Fitting an antibody to cytidine deaminase

An isoleucine sits on a strand of cytidine deaminase, offering a greasy foothold amid polar loops and charged side chains. That patch is the site for the antibody Fv designed here.

The target sequence is: MDNIWNDLYNAAKRVQNGREISPFIEAGGVSAALLTKSGNIYVGVCIDTACSLGMCAERNAIANMITNGESKIDKLVALMPNGKTGMPCGACRELMMQLDKESGEIEILLDIESQKTVRLKELVPEWWGNERFE

The starting antibody is: VH: QVQLQESGPGLVKPSETLSLTCAVSGYSISNFNKMGWIRQPPGKGLEWIGSIILEVIKSYNPSLKSRVTISVDTSKNQFSLKLSSVTAADTAVYYCAGPIQGPVQSWNWGQGTLVTVSS VL: QSVLTQPPSVSAAPGQKVTISCSGSSSLSSRSAFSWYQQLPGTAPKRLIYDDSKRPSGIPDRFSGSKSGTSATLGITGLQTGDEADYYCGTYDSDIPFVFGGGTKLEIK

The two are predicted to dock like this:
Amino acid sequence: MDNIWNDLYNAAKRVQNGREISPFIEAGGVSAALLTKSGNIYVGVCIDTACSLGMCAERNAIANMITNGESKIDKLVALMPNGKTGMPCGACRELMMQLDKESGEIEILLDIESQKTVRLKELVPEWWGNERFE
Amino acid sequence: QVQLQESGPGLVKPSETLSLTCAVSGYSISNFNKMGWIRQPPGKGLEWIGSIILEVIKSYNPSLKSRVTISVDTSKNQFSLKLSSVTAADTAVYYCAGPIQGPVQSWNWGQGTLVTVSS
Amino acid sequence: QSVLTQPPSVSAAPGQKVTISCSGSSSLSSRSAFSWYQQLPGTAPKRLIYDDSKRPSGIPDRFSGSKSGTSATLGITGLQTGDEADYYCGTYDSDIPFVFGGGTKLEIK
């Protein structure tokens, strides 16, 4: 059965490769894949640094999406090093909410086996920016 | 300036396999997020054949799925289409397409190549 | 069982405005994203609109797209004789493969 959640999970897993980049930087232990409303998939890996310069896997995937001229996310998967799904951090939730007025409808994978999801708006109740979209 | 060019035999016999290659210049296909094939029978509309995303995620038109294979050869900067067991109904202009990286996204289409299925 | 339905043809005079409809079947969700393609006679198609309403670089703003529910509309203002072409909508939904509409022939009278 073709299933977009499995495709996203496998895309994230394919780029997941935790490694030392330098004595200051580790990367790739956490990965993410997002599906745009246009049906394109973008991936990213985490970057962990000294001096708090790091970037979450989700934000790297979003940067890749924006670089390629897209801004509307449909679905998101993030993978922890143990292969289980994880929820985006608060910074990643905020970035996604600011991308588009419909971002609250983004589905985020809770569990690959059950394919249960949560919508971003459920993770950011009473979001401060709603009036800015009108 | 990215260019896509289809190549392959213009005539294919019934029951054989139609095989086309899309050569890409001006851009590495390893950087294409999505690439695919579309066809247009003479005098008729566009029909999506299938796409490949991130070199491994394949999606095919259900009406063609059993006969279609799309593959990528990054070392040659090419991707290809195979359509097995062709009939006269598979006569069409075949286009390859892929998105352009950058601040503005658009599908780049090849010029198209006519493939006739005939004895 | 067409997923997308377009009128077979529309016509208008130079300088006028036209709209071309693209009606989605009940199998589409509100999450679908629409694109529009222009095919001039004897040429490969060119994308006019993506993500429902965005224009690729080089597409003039007299081409516009919109979406309502599971239906999309292409608008063309200031019609020129060079706009005479076939116009296709296309849609993606995470639950269905990409599909084109049947196409609409725009005739400029």

All structures and effects below come from computation, and none has been checked in an experiment. Antibody residues are marked VH or VL and numbered sequentially along each chain.

At the start, VH Ile53 and Leu54 rest against that isoleucine, target Ile41, while VL Arg31 forms salt bridges with target Asp74 and Glu107. Each mutant is compared with the parent sequence, meaning the best design so far.

For the VH K34S mutant, we'd expect stronger binding than the parent's. The lysine in CDR-H1 only grazes target Ser38, Gly39 and Asn40, whereas serine hydrogen bonds to Asn40. A short hydroxyl side chain seems to fit here better than a long, charged one. Nearby, VH Pro103 settles against target Gly69, and VL Tyr50 loses its hydrogen bond to that residue's backbone. The change is carried forward.

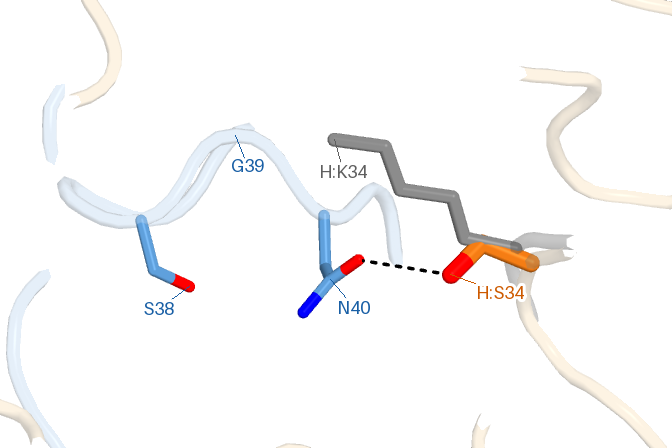
VH K34S, with the old side chain in gray, the new one in orange, and target Ser38, Gly39 and Asn40 in blue. These views use one predicted model apiece and draw its polar contacts as dashes; a bond that most other predictions lack is treated as absent in the text.

Per the model, VH N33Y + VH P103I probably lowers affinity sharply. In the parent, VH Asn33 hydrogen bonds to the backbone of target Ile41 and leans on Tyr42, while VH Pro103 in CDR-H3 meets target Gly69. The mutant cannot be placed reliably on the target, and this pair alone cannot tell us which change is responsible.

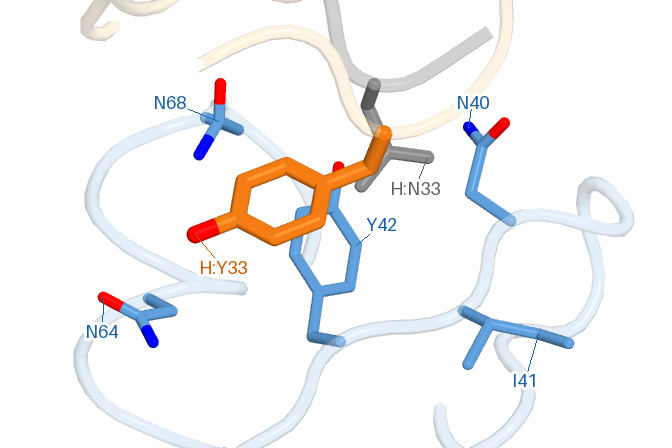
VH N33Y beside target Asn40, Ile41, Tyr42 and Asn68.

With VL R31K, predicted affinity falls. Besides its salt bridges, this CDR-L1 arginine hydrogen bonds to the backbones of target Asp74 and Glu105. Lysine keeps the charge but lacks the broad guanidinium group that can reach several partners at once. That may be the problem, though the mutant's own contacts are uncertain.

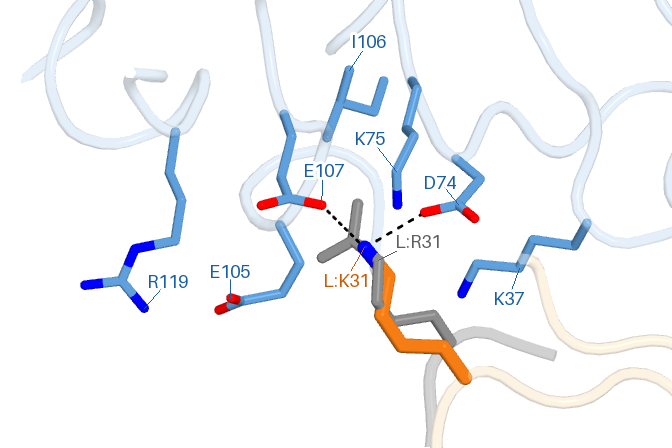
VL R31K among target Asp74, Lys75, Glu105 and Glu107.

The next change modeled is VL Y92H, and it appears to impair binding severely. The CDR-L3 tyrosine lies across target Leu35, Ser38 and Gly39. No dependable structure emerges for histidine, but its smaller, more polar ring may cover that surface poorly.

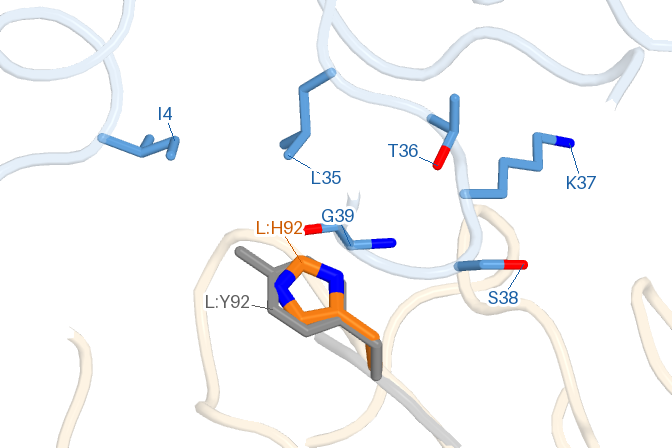
VL Y92H near target Leu35, Ser38 and Gly39.

Computed affinity after VH L54F stands far below the parent's. The CDR-H2 leucine nestles against target Ile41. Phenylalanine is also hydrophobic, so its larger, rigid ring is the likely difficulty, although the mutant complex is too uncertain to show a clash.

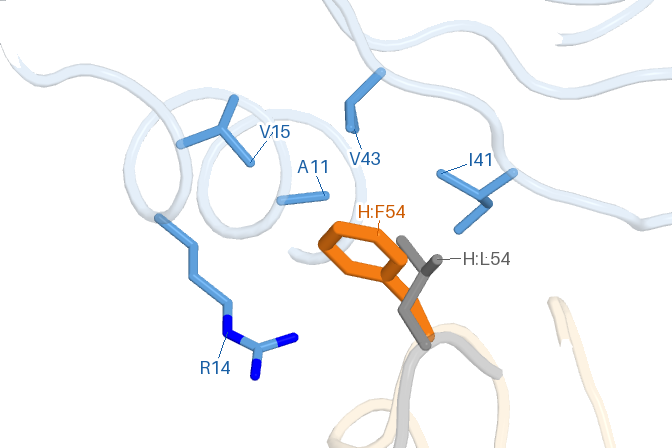
VH L54F with target Arg14, Ile41 and Val43.

For VH L54P + VL Y92F, we'd expect much weaker binding. Proline replaces the leucine on target Ile41 and constrains the loop backbone, while phenylalanine removes the hydroxyl from the ring lying on target Leu35, Ser38 and Gly39. Either could hurt, and there is no trustworthy structure to separate them.

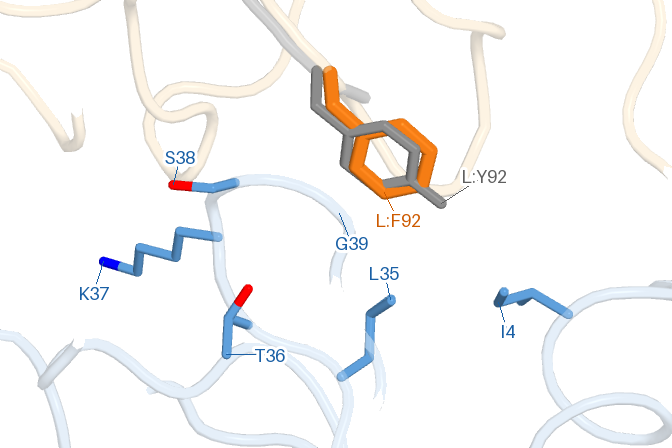
VL Y92F beside target Leu35, Ser38 and Gly39.

According to the model, VH N33I probably cuts affinity steeply. Isoleucine has no side-chain amide to reproduce the asparagine's hydrogen bond to the target Ile41 backbone. Losing that bond is a plausible cause, though how this mutant would sit is unclear.

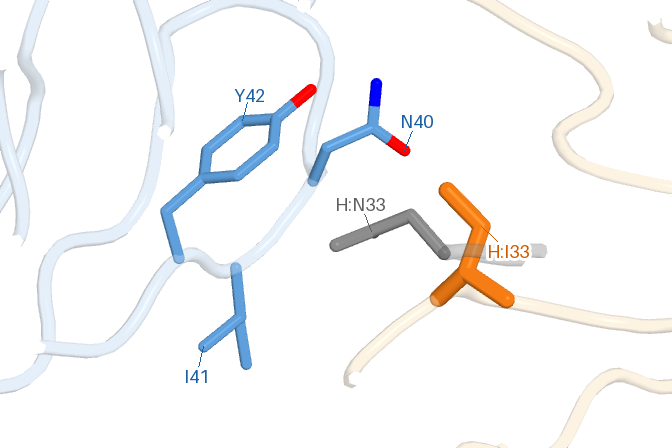
VH N33I next to target Asn40, Ile41 and Tyr42.

For VH S34L + VL R31V, predicted affinity drops a long way. Leucine cannot make the serine's hydrogen bond to target Asn40, and valine cannot form salt bridges with target Asp74 and Glu107. The model finds no convincing arrangement, and each change's share of the loss is unknown.

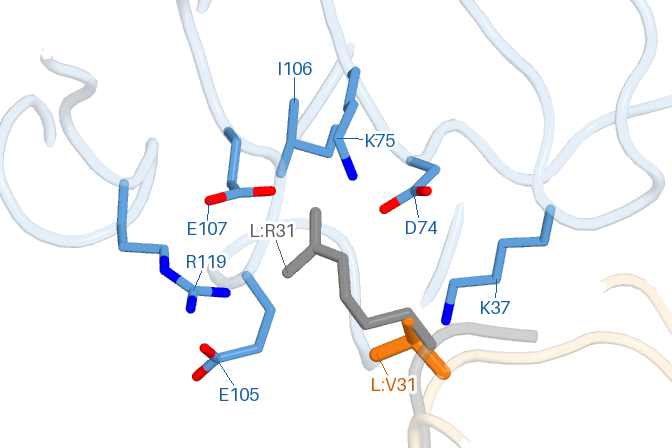
VL R31V laid onto the earlier design's pose, with target Asp74, Glu105 and Glu107.

Modeled on its own, VH N33Y appears to impair binding badly, so it needs no help from the VH Pro103 change to do damage. Its placement is again unresolved. With both tyrosine and isoleucine faring poorly, the edge of the target strand at Ile41 seems to call for a compact polar partner.

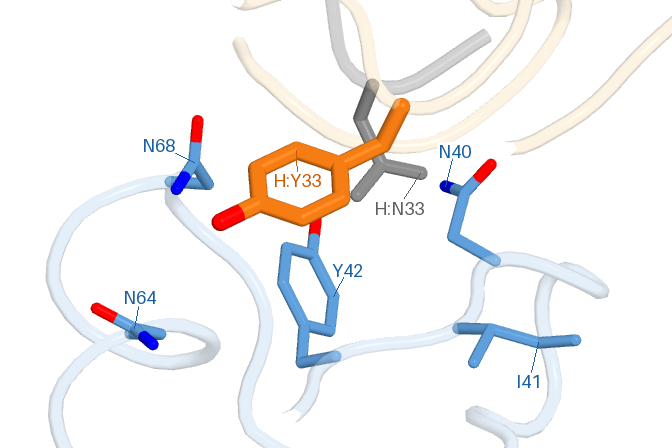
VH N33Y with target Ile41, Tyr42, Asn64 and Asn68.

Predicted affinity after VL Y50W sits below the parent's. This framework tyrosine only brushes target Gly69, and tryptophan makes fuller contact. However, VH Ser34 loses its hydrogen bond to target Asn40. That may outweigh both the added packing and the relief of a close approach between like charges, VL Asp51 and target Glu70.

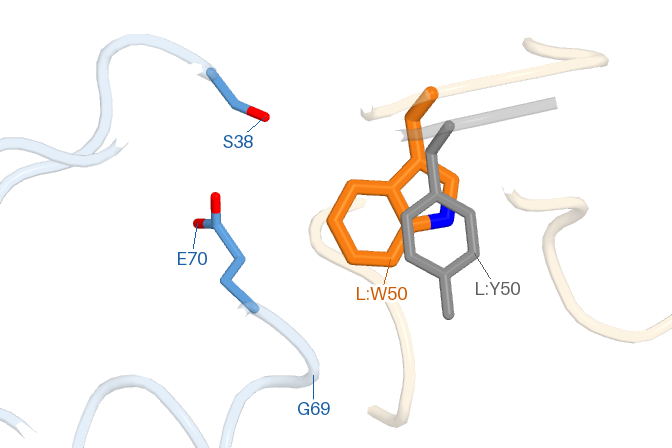
VL Y50W near target Ser38, Gly69 and Glu70.

For VH S34T, we'd expect binding to be weaker than the parent's. Threonine adds a methyl group but keeps the hydrogen bond to target Asn40, so the contacts do not explain the decline.

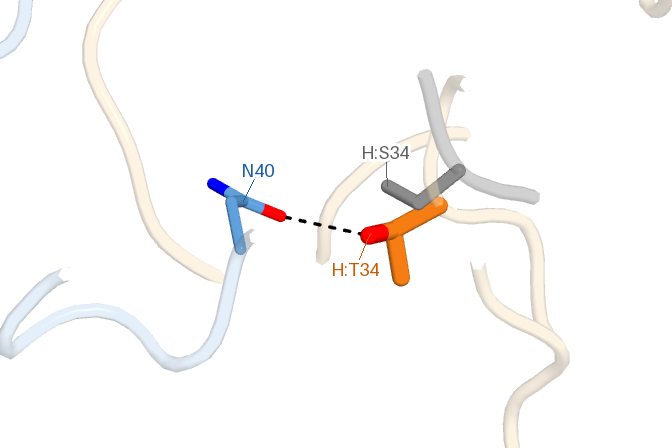
VH S34T beside target Asn40.

The model suggests that VH I53S + VL Y50W probably lowers affinity greatly. Serine removes much of the hydrophobic surface that VH Ile53 presents to target Ile41, while tryptophan adds bulk near target Gly69. Tryptophan alone costs less, which hints that the isoleucine matters, but no reliable complex is available to show how.

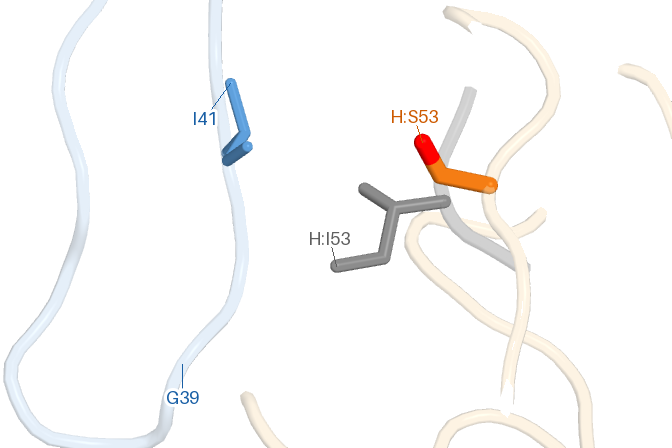
VH I53S laid onto the earlier design's pose, with target Gly39 and Ile41.

With VL D51E, predicted affinity rises. In the parent, this CDR-L2 aspartate offers only a negative charge close to target Glu70. Glutamate has the same unfavorable neighbor, but it also rests against Glu70 and Lys72 and hydrogen bonds to the Ser71 side chain and the backbones of Ser71 and Lys72. One extra methylene apparently brings this target loop within reach. The change joins the parent sequence.

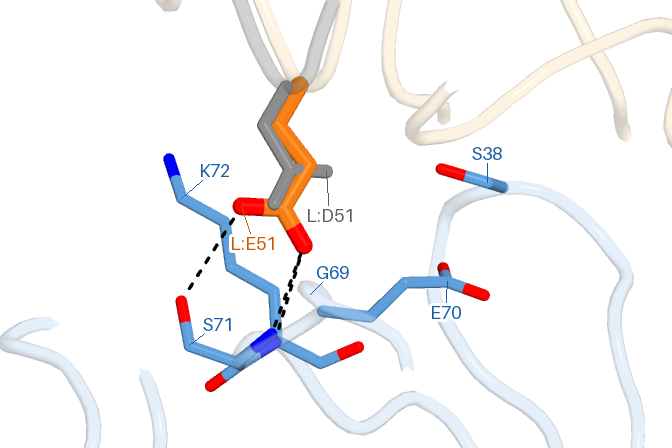
VL D51E alongside target Glu70, Ser71 and Lys72.

Next comes VL R31E, which in the model appears to weaken binding. The arginine's salt bridges and backbone hydrogen bonds disappear, leaving a glutamate near the like charge of target Glu105. Despite nearby Lys75 and Arg119, this part of the target seems to behave as an acidic patch.

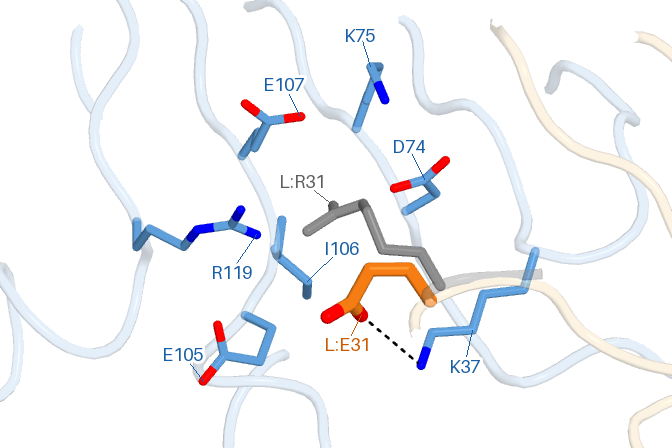
VL R31E among target Asp74, Lys75, Glu105, Glu107 and Arg119.

Computed affinity after VL S94P stands about level with the parent's. At this stage the CDR-L3 serine touches target Ile4, and proline does the same, which may be why the swap matters little. The parent keeps serine.

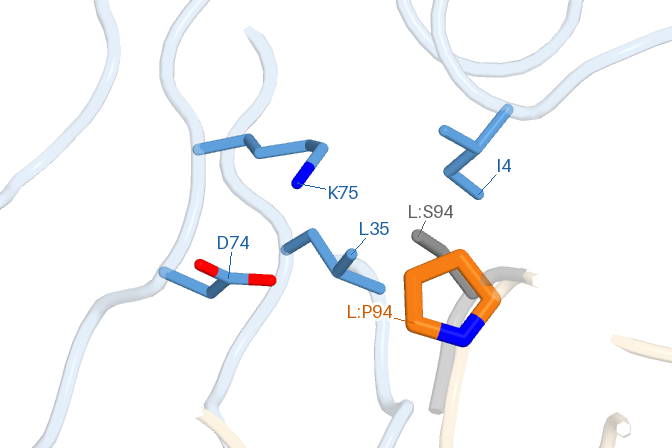
VL S94P near target Ile4, Leu35 and Lys75.

For VL E51Q, we'd expect far weaker binding. Glutamine has similar reach and would remove the repulsion with target Glu70, yet the mutant has no well-defined placement. Perhaps the bonds to target Ser71 and Lys72 need both carboxylate oxygens as acceptors. Taken with aspartate's showing, this suggests that length and end group both count.

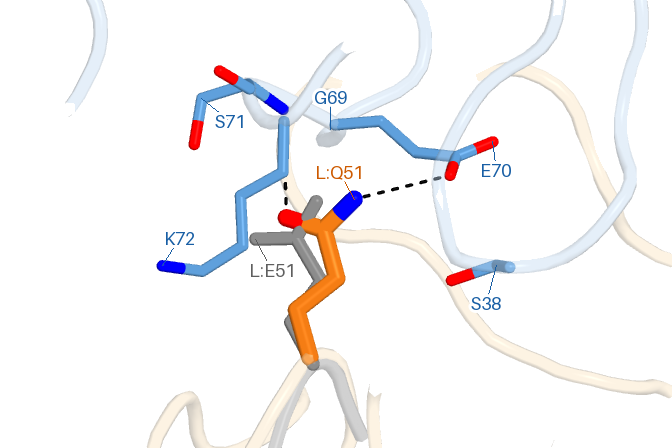
VL E51Q with target Glu70, Ser71 and Lys72.

Per the model, VH S59Y + VH P103G probably boosts affinity. VH Ser59 in CDR-H2 has no lasting contact, whereas tyrosine reaches Asp7 on a target helix, lying against it and hydrogen bonding to it. VH Pro103 presses on target Asn68 and Gly69, while glycine only skims Asn68 and Glu70. VH Val104 takes over at target Gly69, and VL Ser94 loses touch with target Ile4. The gain could come from the tyrosine, a more flexible CDR-H3, or both, and the two changes are kept together.

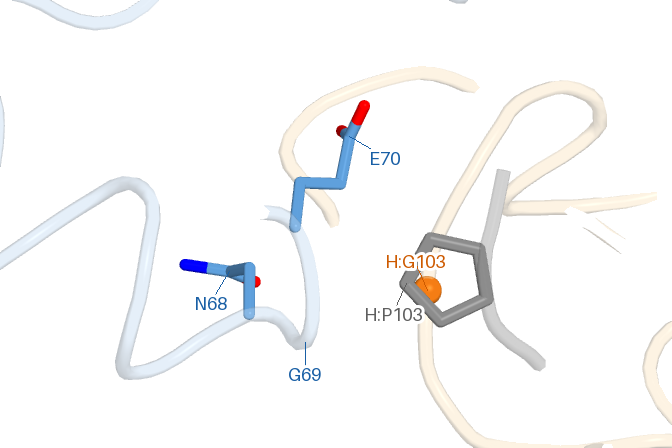
VH P103G beside target Asn68, Gly69 and Glu70.

The best design overall carries VH K34S + VH S59Y + VH P103G + VL D51E. It is predicted to bind far better than the starting antibody, with moderate confidence in the modeled interface.

Its sequence is: VH: QVQLQESGPGLVKPSETLSLTCAVSGYSISNFNSMGWIRQPPGKGLEWIGSIILEVIKYYNPSLKSRVTISVDTSKNQFSLKLSSVTAADTAVYYCAGPIQGGVQSWNWGQGTLVTVSS VL: QSVLTQPPSVSAAPGQKVTISCSGSSSLSSRSAFSWYQQLPGTAPKRLIYEDSKRPSGIPDRFSGSKSGTSATLGITGLQTGDEADYYCGTYDSDIPFVFGGGTKLEIK

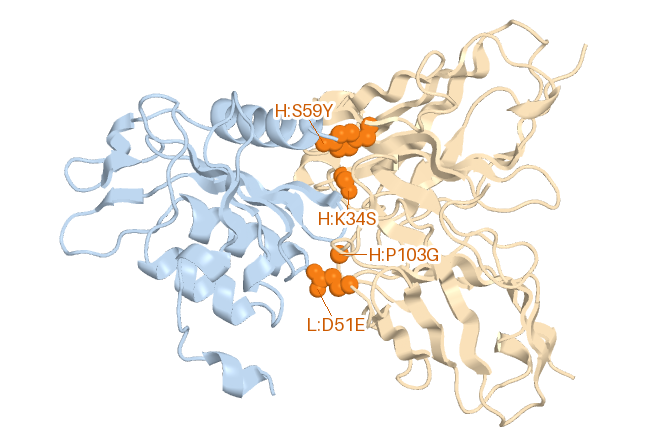
The final complex, with the target in pale blue, the antibody in pale orange, and side chains that differ from the start as orange spheres.

The predictions favor a binder that meets the target's Asn40 to Tyr42 strand with compact polar residues, VH Asn33 and Ser34, and covers target Ile41 with the aliphatic VH Ile53 and Leu54. They favor arginine at VL 31 for the acidic patch, tyrosine at VL 92 over target Ser38 and Gly39, and glutamate at VL 51 to reach target Ser71 and Lys72. Tyrosine at VH 59, facing target Asp7, is favored in company with glycine at VH 103.

They argue against added bulk at VH 33, VH 34, VH 54 and VL 50, against trading polar anchors for hydrophobic residues, and against reversing the charge at VL 31. Even close relatives, such as lysine at VL 31 or glutamine at VL 51, are expected to cost affinity, so this surface appears to want a match in reach and hydrogen bonding pattern as well as charge.